The starting design is a helical minibinder of 93 residues that rests mainly on its first and third helices against the target, a bacterial acyl-CoA synthase.

Target sequence: MADTTDLASLDFANVTPAEFNRLVKKFSKKEIQELSNDAALRSRVLKEVFGRMETQFRPESAGSLRALIRWEVKGETDEVYETKIDSGTCTVSHGRSDGDPRVTLIMNDYEFLKLVSGNGNPVTMFMTRKLKINGDIGLASGLTRLFDIPKG

Starting binder: GEEEEEEEEEEEELDEKAMYLSKYIEEYIEGKESSYTLEDIVEIFANRFGLTKEAVIKTVDEFMKYVEEDMDPDEAEPFIKVGRKIKEIIKER

Predicted complex (target, then binder):
């Protein structure tokens, strides 16, 4: 049995992808949903997890891809982050820019953590309405090739 | 090994097509202003990917498998109904 206190003590920014996968796997849906009840904790956790995406990015898998990906993490308040991929670089920013995203990914806190930790399959999540995709579905289906996300 | 890699690639292609089909079905269910019939949607989808009637049915089955496995039955029902109707449209000649 874990609770939000356990989430508060974790360092999501400085673990390996395999460690991140195992950390997220320990928490139930209920435990992660309690994250929405603590705005400061939620903001910190999301910042740490999105920060990982820059280090988990696989430049060799991106080729000459240029894409703005918008991530909308739904909760009591919506959090928006953007990942900008430009020919082998990936930059993460907090907030909604004026740019037109090539794809917008919409999910709650739980589904977000599952997706980026490798505890969820984006195809399954999309088919079952846990992940909403507006825009380039092909880019969204290939996210696990663009980022070093463990498969299990 | 090599046979498993080929099957995995075929499953990925099927899954990608099923994701596009899922989007068409969602838009059909949610889009009251749309003038497209379900028959129009099936034709558009099949033509986009160059699919035979058999391949469309296989794609519908893949979509429905995901929905049945992981969605609550009440939430799944509208998608399953549309999937079944697509298969009826295709089999009707």
């Amino acid at each position: 049995m874990a609770d939000t206190t356990d989430l508060a003590s974790l360092d999501f920014a400085n673990v390996t992808p395999a460690e991140f996968n195992r950390l997220v796997k320990k928490f139930s849906k209920k435990e992660i949903q309690e994250l929405s009840n603590d705005a400061a904790l939620r903001s910190r956790v999301l910042k740490e997890v999105f920060g990982r995406m820059e280090t988990q990015f696989r430049p060799e898998s991106a080729g000459s891809l240029r894409a703005l990906i918008r991530w909308e993490v739904k909760g009591e308040t919506d959090e928006v982050y953007e990942t900008k991929i430009d020919s082998g670089t990936c930059t993460v920013s907090h907030g909604r820019s004026d740019g037109d995203p090539r794809v917008t990914l919409i999910m709650n806190d739980y589904e977000f953590l599952k997706l980026v930790s490798g505890n969820g399959n984006p195809v399954t999540m999309f088919m079952t309405r846990k992940l909403k995709i507006n825009g380039d579905i092909g880019l969204a289906s290939g996210l696990t090739r663009l980022f070093d996300i463990p498969k299990g | 090994g090599e046979e498993e890699e080929e099957e995995e690639e075929e499953e990925e292609e099927l899954d990608e097509k099923a994701m596009y089909l899922s989007k068409y079905i969602e838009e059909y269910i949610e889009g009251k202003e749309s003038s497209y019939t379900l028959e129009d949607i099936v034709e558009i989808f099949a033509n986009r990917f160059g699919l035979t009637k058999e391949a469309v049915i296989k794609t519908v089955d893949e979509f429905m498998k995901y929905v049945e496995e992981d969605m609550d039955p009440d939430e799944a029902e509208p998608f399953i109904k549309v999937g079944r109707k697509i298969k009826e449209i295709i089999k009707e000649r």

On binder helix 1, M19 sits in a largely hydrophobic patch formed by target V123, F126, M127, I137 and S141, flanked by binder D15 and Y20. Further along, K23 hydrogen-bonds to the backbone of target I133, and E26 forms a salt bridge with target R129. Binder F63, Y66, D70 and M71 cover the target helix from V123 to T128, while F79 on helix 4 leans against target R129. All structures and binding effects here are computed, not measured, and may be mistaken.

If we introduce M19F, should we expect the binder to improve?

Prediction: No, expect a steep decline. The flexible methionine fits among target V123, F126, M127 and I137, whereas the phenylalanine candidate cannot be placed reliably. A rigid ring may be hard to accommodate with these particular binder neighbours. The starting design remains the current lead.

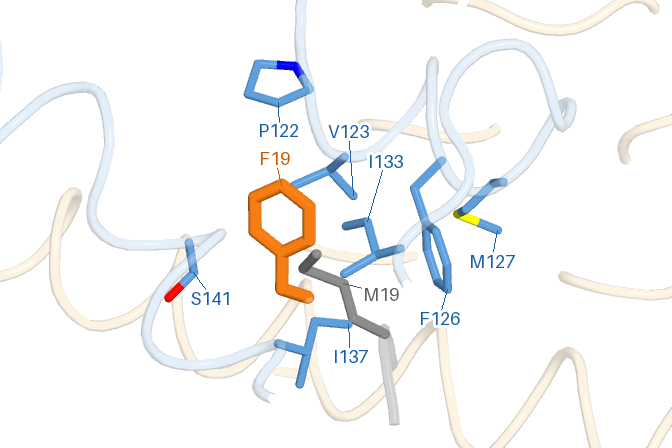
M19F near target V123, F126, M127 and I137, with the old side chain gray, the new one orange and target residues blue. Throughout, dashed lines are the polar contacts of just the one model drawn; some don't hold up in repeat predictions, and the text doesn't count them.

How would binding to the target shift if the binder took on A18F and Y20S?

Prediction: It would probably not shift. Binder position 18 trades a glancing contact with target M127 for one with V123. Serine at 20 gives up tyrosine's hydrogen bond to the target G138 backbone and most of its contact with I137. The binder repositions, and new contacts, including binder S22 against target M127, may compensate. Neither mutation is kept.

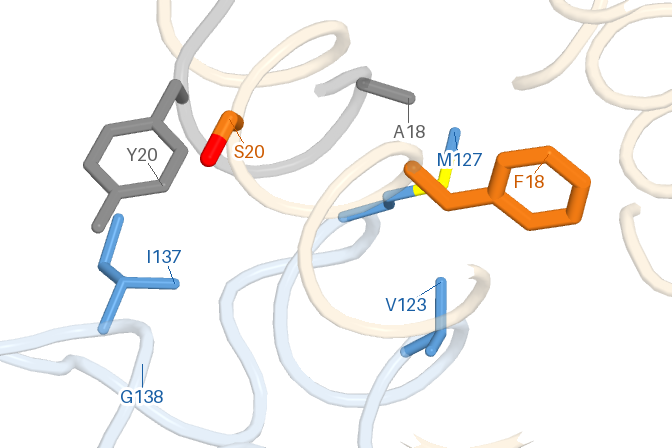
A18F and Y20S beside target V123, M127, I137 and G138.

Will the target be bound less tightly after E16W and K23F?

Prediction: Yes, much less tightly. Binder E16 only grazes the target, but K23 donates a hydrogen bond to target I133 that phenylalanine cannot supply. That loss is a plausible cause, though the candidate has no dependable pose and the bulky tryptophan could also contribute.

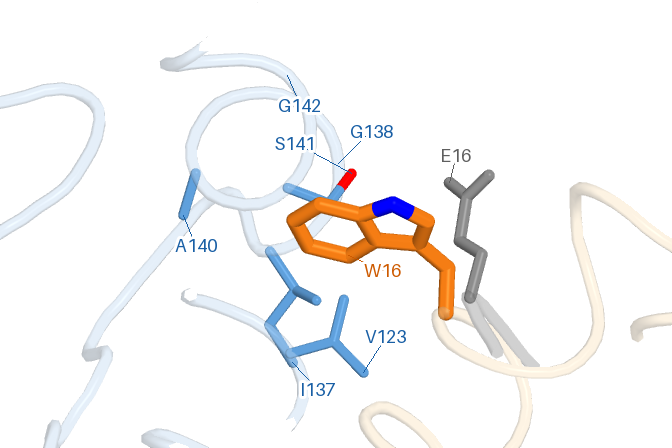
E16W laid onto the earlier pose, near target I137, G138 and S141.

What binding outcome follows from Y20F with E26Y?

Prediction: Impaired binding. The pair removes the hydroxyl of binder Y20, near target G138, and the charge that pairs E26 with target R129. No convincing bound arrangement emerges, so either loss of polar chemistry could be responsible.

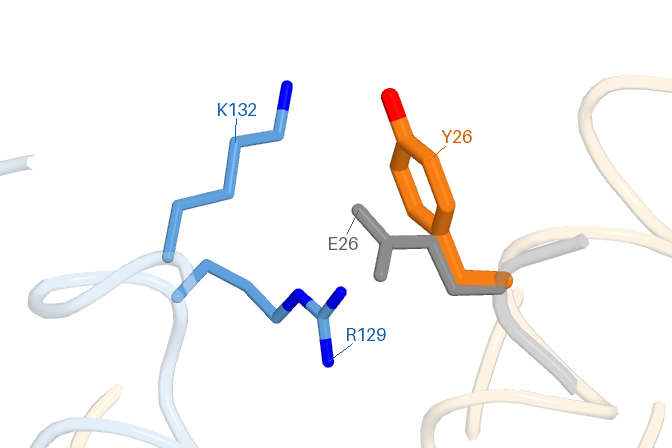
E26Y laid onto the earlier pose, beside target R129 and K132.

Does F79E weaken or strengthen the binder's grip on the target?

Prediction: It strengthens it greatly. Where phenylalanine simply rests against target R129, glutamate forms a salt bridge, and binder E26 gives up its own bridge to that arginine. Binder S22 gains a backbone hydrogen bond with R129, K23 settles against target F126, and E30 pairs with target K132. Helix 4 seems a better place from which to meet the arginine's charge. This candidate becomes the current lead.

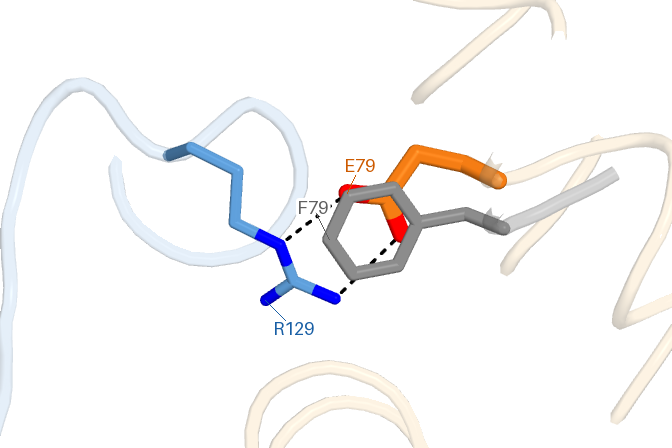
F79E beside target R129.

Should we expect E16Y to leave binding intact, or change it?

Prediction: It should leave it intact. Tyrosine lies against target G138, which glutamate only brushes, but this added contact apparently contributes little. The mutation is not carried forward.

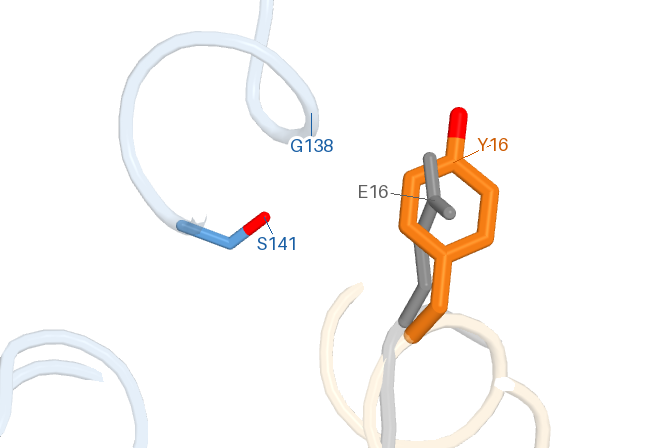
E16Y near target G138 and S141.

If we introduce E30F, should we expect a better binder?

Prediction: No, expect a decline. Binder E30 loses its salt bridge with target K132, and the ring finds no lasting partner. Binder K32 is no longer close to the like charge of K132, but any relief is evidently insufficient. A polar side chain may simply suit these charged surroundings better.

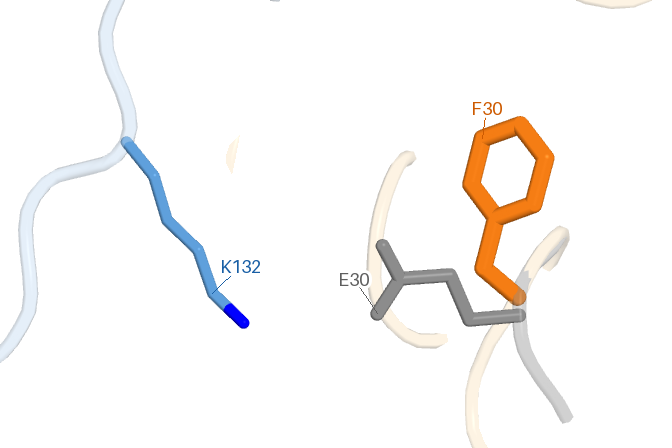
E30F beside target K132.

How would binding shift with Y20L and E26G?

Prediction: It would likely weaken. Leucine does not maintain tyrosine's contact with target I137, and glycine hardly reaches target R129. Binder K23, between the two positions, also loses its hold on target F126, I133 and N134, suggesting that the disturbance spreads along helix 1.

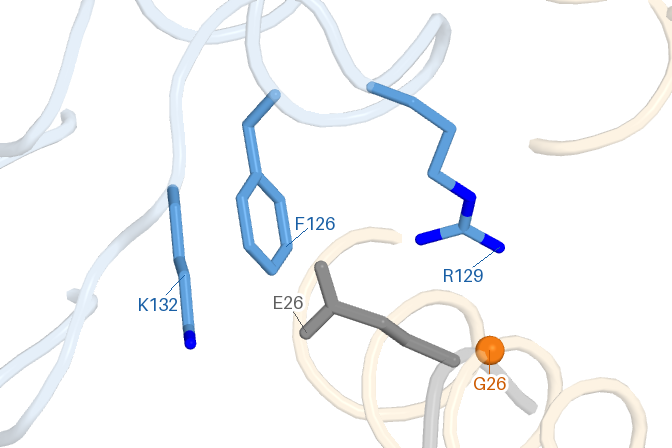
E26G near target F126, R129 and K132.

Will the target be held less tightly after M19F and Y20M?

Prediction: Yes, far less tightly. In the current lead, both binder residues touch target I137, and M19 reaches across the hydrophobic patch. Replacing them together may upset that fit, but there is no trustworthy pose to show how.

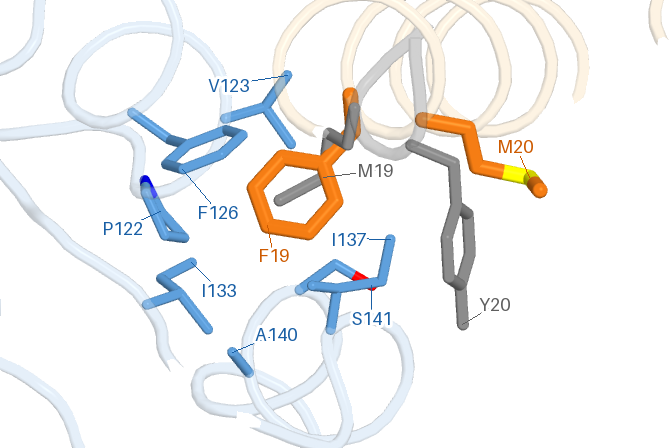
M19F and Y20M among target V123, F126, I133 and I137.

How would you characterise the binding outcome of E16Y with E79S?

Prediction: Severely impaired binding. Tyrosine again meets target G138, while serine reduces the salt bridge with target R129 to a hydrogen bond. Binder S22 also loses its hydrogen bonds to R129. Because E16Y alone is neutral, the missing charge at 79 is the likely cause.

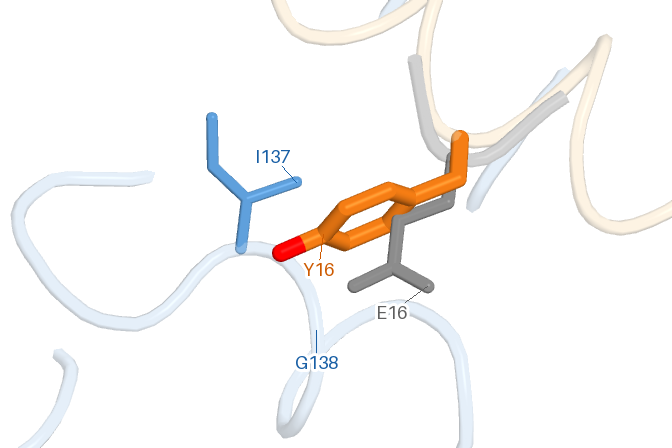
E16Y beside target I137 and G138.

Do F63A and Y66F together weaken or strengthen the grip?

Prediction: They weaken it. Phenylalanine at 66 keeps tyrosine's contacts with target V123, T124 and M127, and position 63 touches the target only lightly before and after. Binder D15 leaves target V123 as S22 meets target M127. These small changes do not clearly explain the decline.

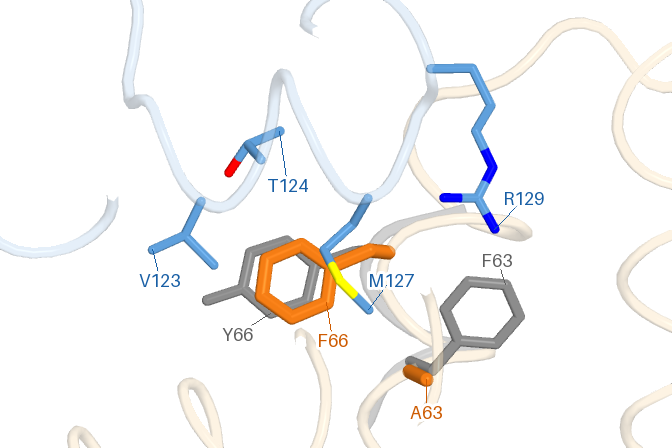
F63A and Y66F near target V123, T124, M127 and R129.

Should we expect M19F with K23R to leave binding intact, or change it?

Prediction: Change it, for the better. The ring at 19 retains target V123, F126, I137 and S141, and exchanges M127 for I133, while binder A18 and S22 take over against M127. Arginine at 23 keeps the hydrogen bond to the target I133 backbone and swaps one to N134 for one to the G135 backbone.

Arginine's broad guanidinium group can span several carbonyls and may steady a pose that accommodates the ring. That would fit the poor predictions for M19F without it, although K23R is not tested alone. Both mutations join F79E in the current lead.

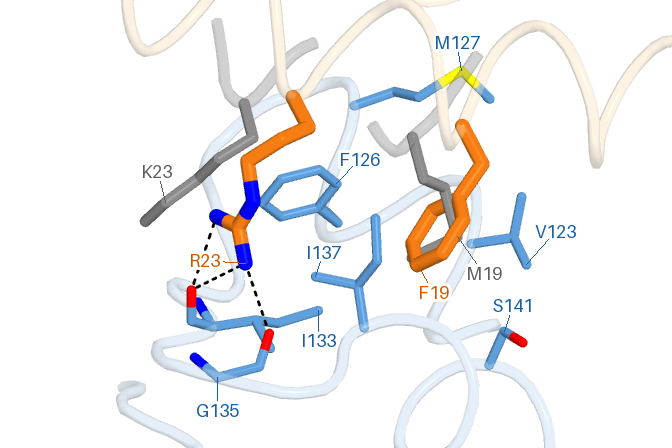
M19F and K23R among target F126, I133, G135 and I137.

If we introduce S22A and E79Y, should we expect improvement?

Prediction: No, expect a large decline. Both binder positions engage target R129, S22 through a backbone hydrogen bond and E79 through its salt bridge. The candidate has no reliable placement. The lost charge is a reasonable suspect, but this pair cannot separate the two effects.

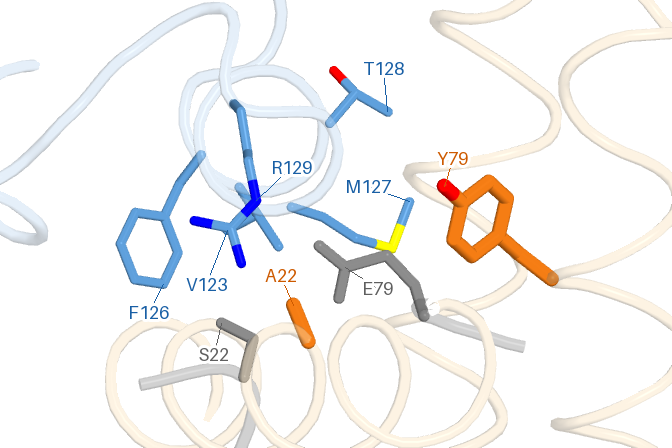
S22A and E79Y near target F126, M127 and R129.

How would binding shift if the binder took on E26G alone?

Prediction: It would likely weaken sharply. Binder E26 lies against target F126 and R129, so it contributes packing even without a salt bridge. Glycine removes nearly all of this, and binder R23 loses its bond to the target I133 backbone. Glycine's flexibility may also loosen helix 1.

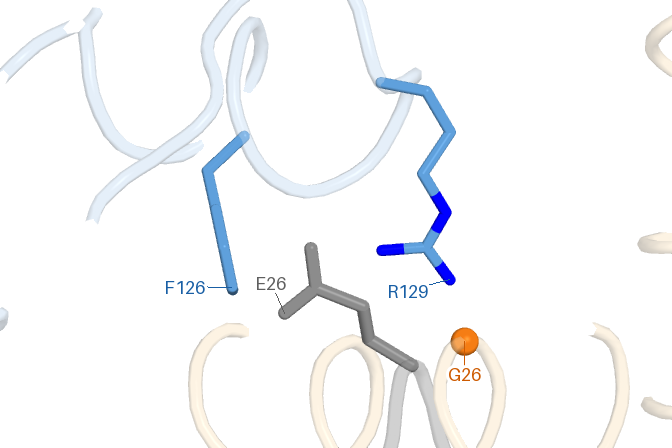
E26G beside target F126 and R129.

Will the target be bound less tightly after Y66M?

Prediction: Yes, much less tightly. Tyrosine covers target T124 and M127, but methionine holds only M127. Contacts also rearrange on binder helix 1, where F19 gains target P122, while S22 loses its backbone bond to target R129 and E26 its packing there. The broad ring may help set how the whole binder sits.

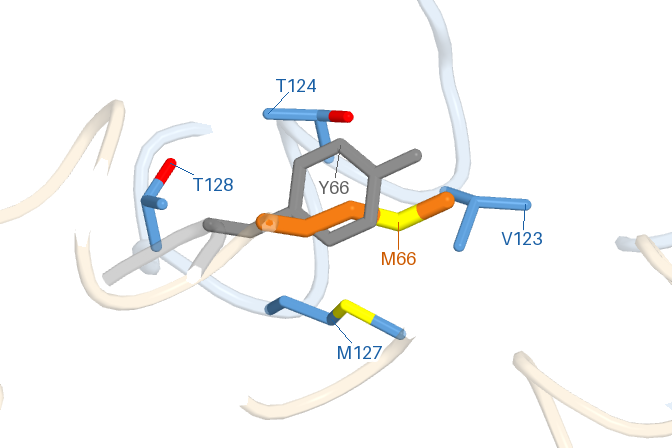
Y66M near target V123, T124, M127 and T128.

What is the binding outcome of E79Y by itself?

Prediction: Severely impaired binding. Neutral tyrosine cannot reproduce the salt bridge with target R129, and no credible pose is found. This mutation is therefore damaging even with binder S22 in place, which supports the importance of negative charge at 79.

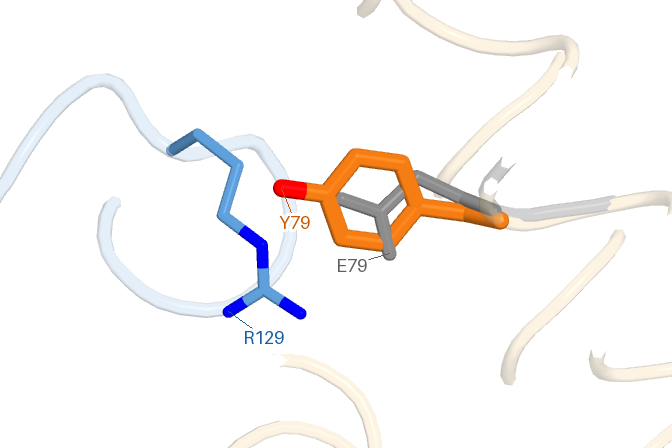
E79Y laid onto the earlier pose, beside target R129.

Does E30F weaken or strengthen the grip now that the binder carries F19 and R23?

Prediction: It weakens it. Here E30 has no persistent target contact, and phenylalanine gains one with target R129. However, binder S22 loses its backbone bond to that arginine and E26 its packing. The ring may displace more useful partners, a cost that a new salt bridge from binder D70 to target K130 apparently does not repay.

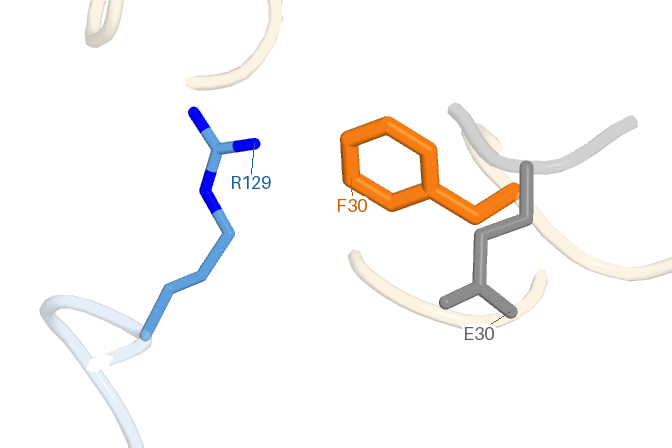
E30F beside target R129.

Should we expect A46F with Y66M to leave binding intact, or change it?

Prediction: Change it, much for the worse. Position 46 on binder helix 2 makes no stable target contact with either side chain. Methionine at 66 this time keeps target T124 and loses M127. Since Y66M alone fares similarly, the missing ring probably accounts for the result.

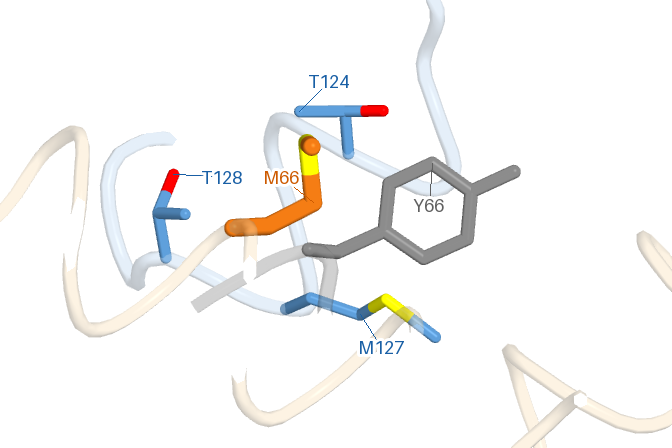
Y66M near target T124, M127 and T128.

The best design overall carries M19F, K23R and F79E. It is predicted to bind far better than the start, with a confidently modelled interface.

Final binder: GEEEEEEEEEEEELDEKAFYLSRYIEEYIEGKESSYTLEDIVEIFANRFGLTKEAVIKTVDEFMKYVEEDMDPDEAEPEIKVGRKIKEIIKER

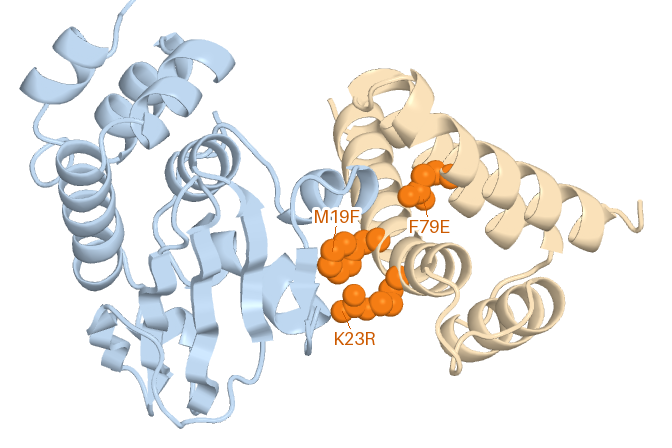
The whole final complex, with the target pale blue, the binder pale orange and the M19F, K23R and F79E side chains as orange spheres.

For this target, the predictions favor an acidic side chain at binder position 79 to pair with target R129, with binder S22 and E26 supporting the same arginine. They favor a hydrophobic residue at 19 against target V123, F126 and I137, together with a long hydrogen-bond donor at 23 for the target backbone around I133. Phenylalanine with arginine is the best combination tried. On helix 3, they favor keeping Y66 over target T124 and M127, with F63 alongside.

The predictions argue against an uncharged residue at binder position 79, glycine at 26, methionine at 66, phenylalanine at 30, and phenylalanine at 19 without R23. Extra aromatic bulk at 16 or 18 brings no expected gain in the candidates tried.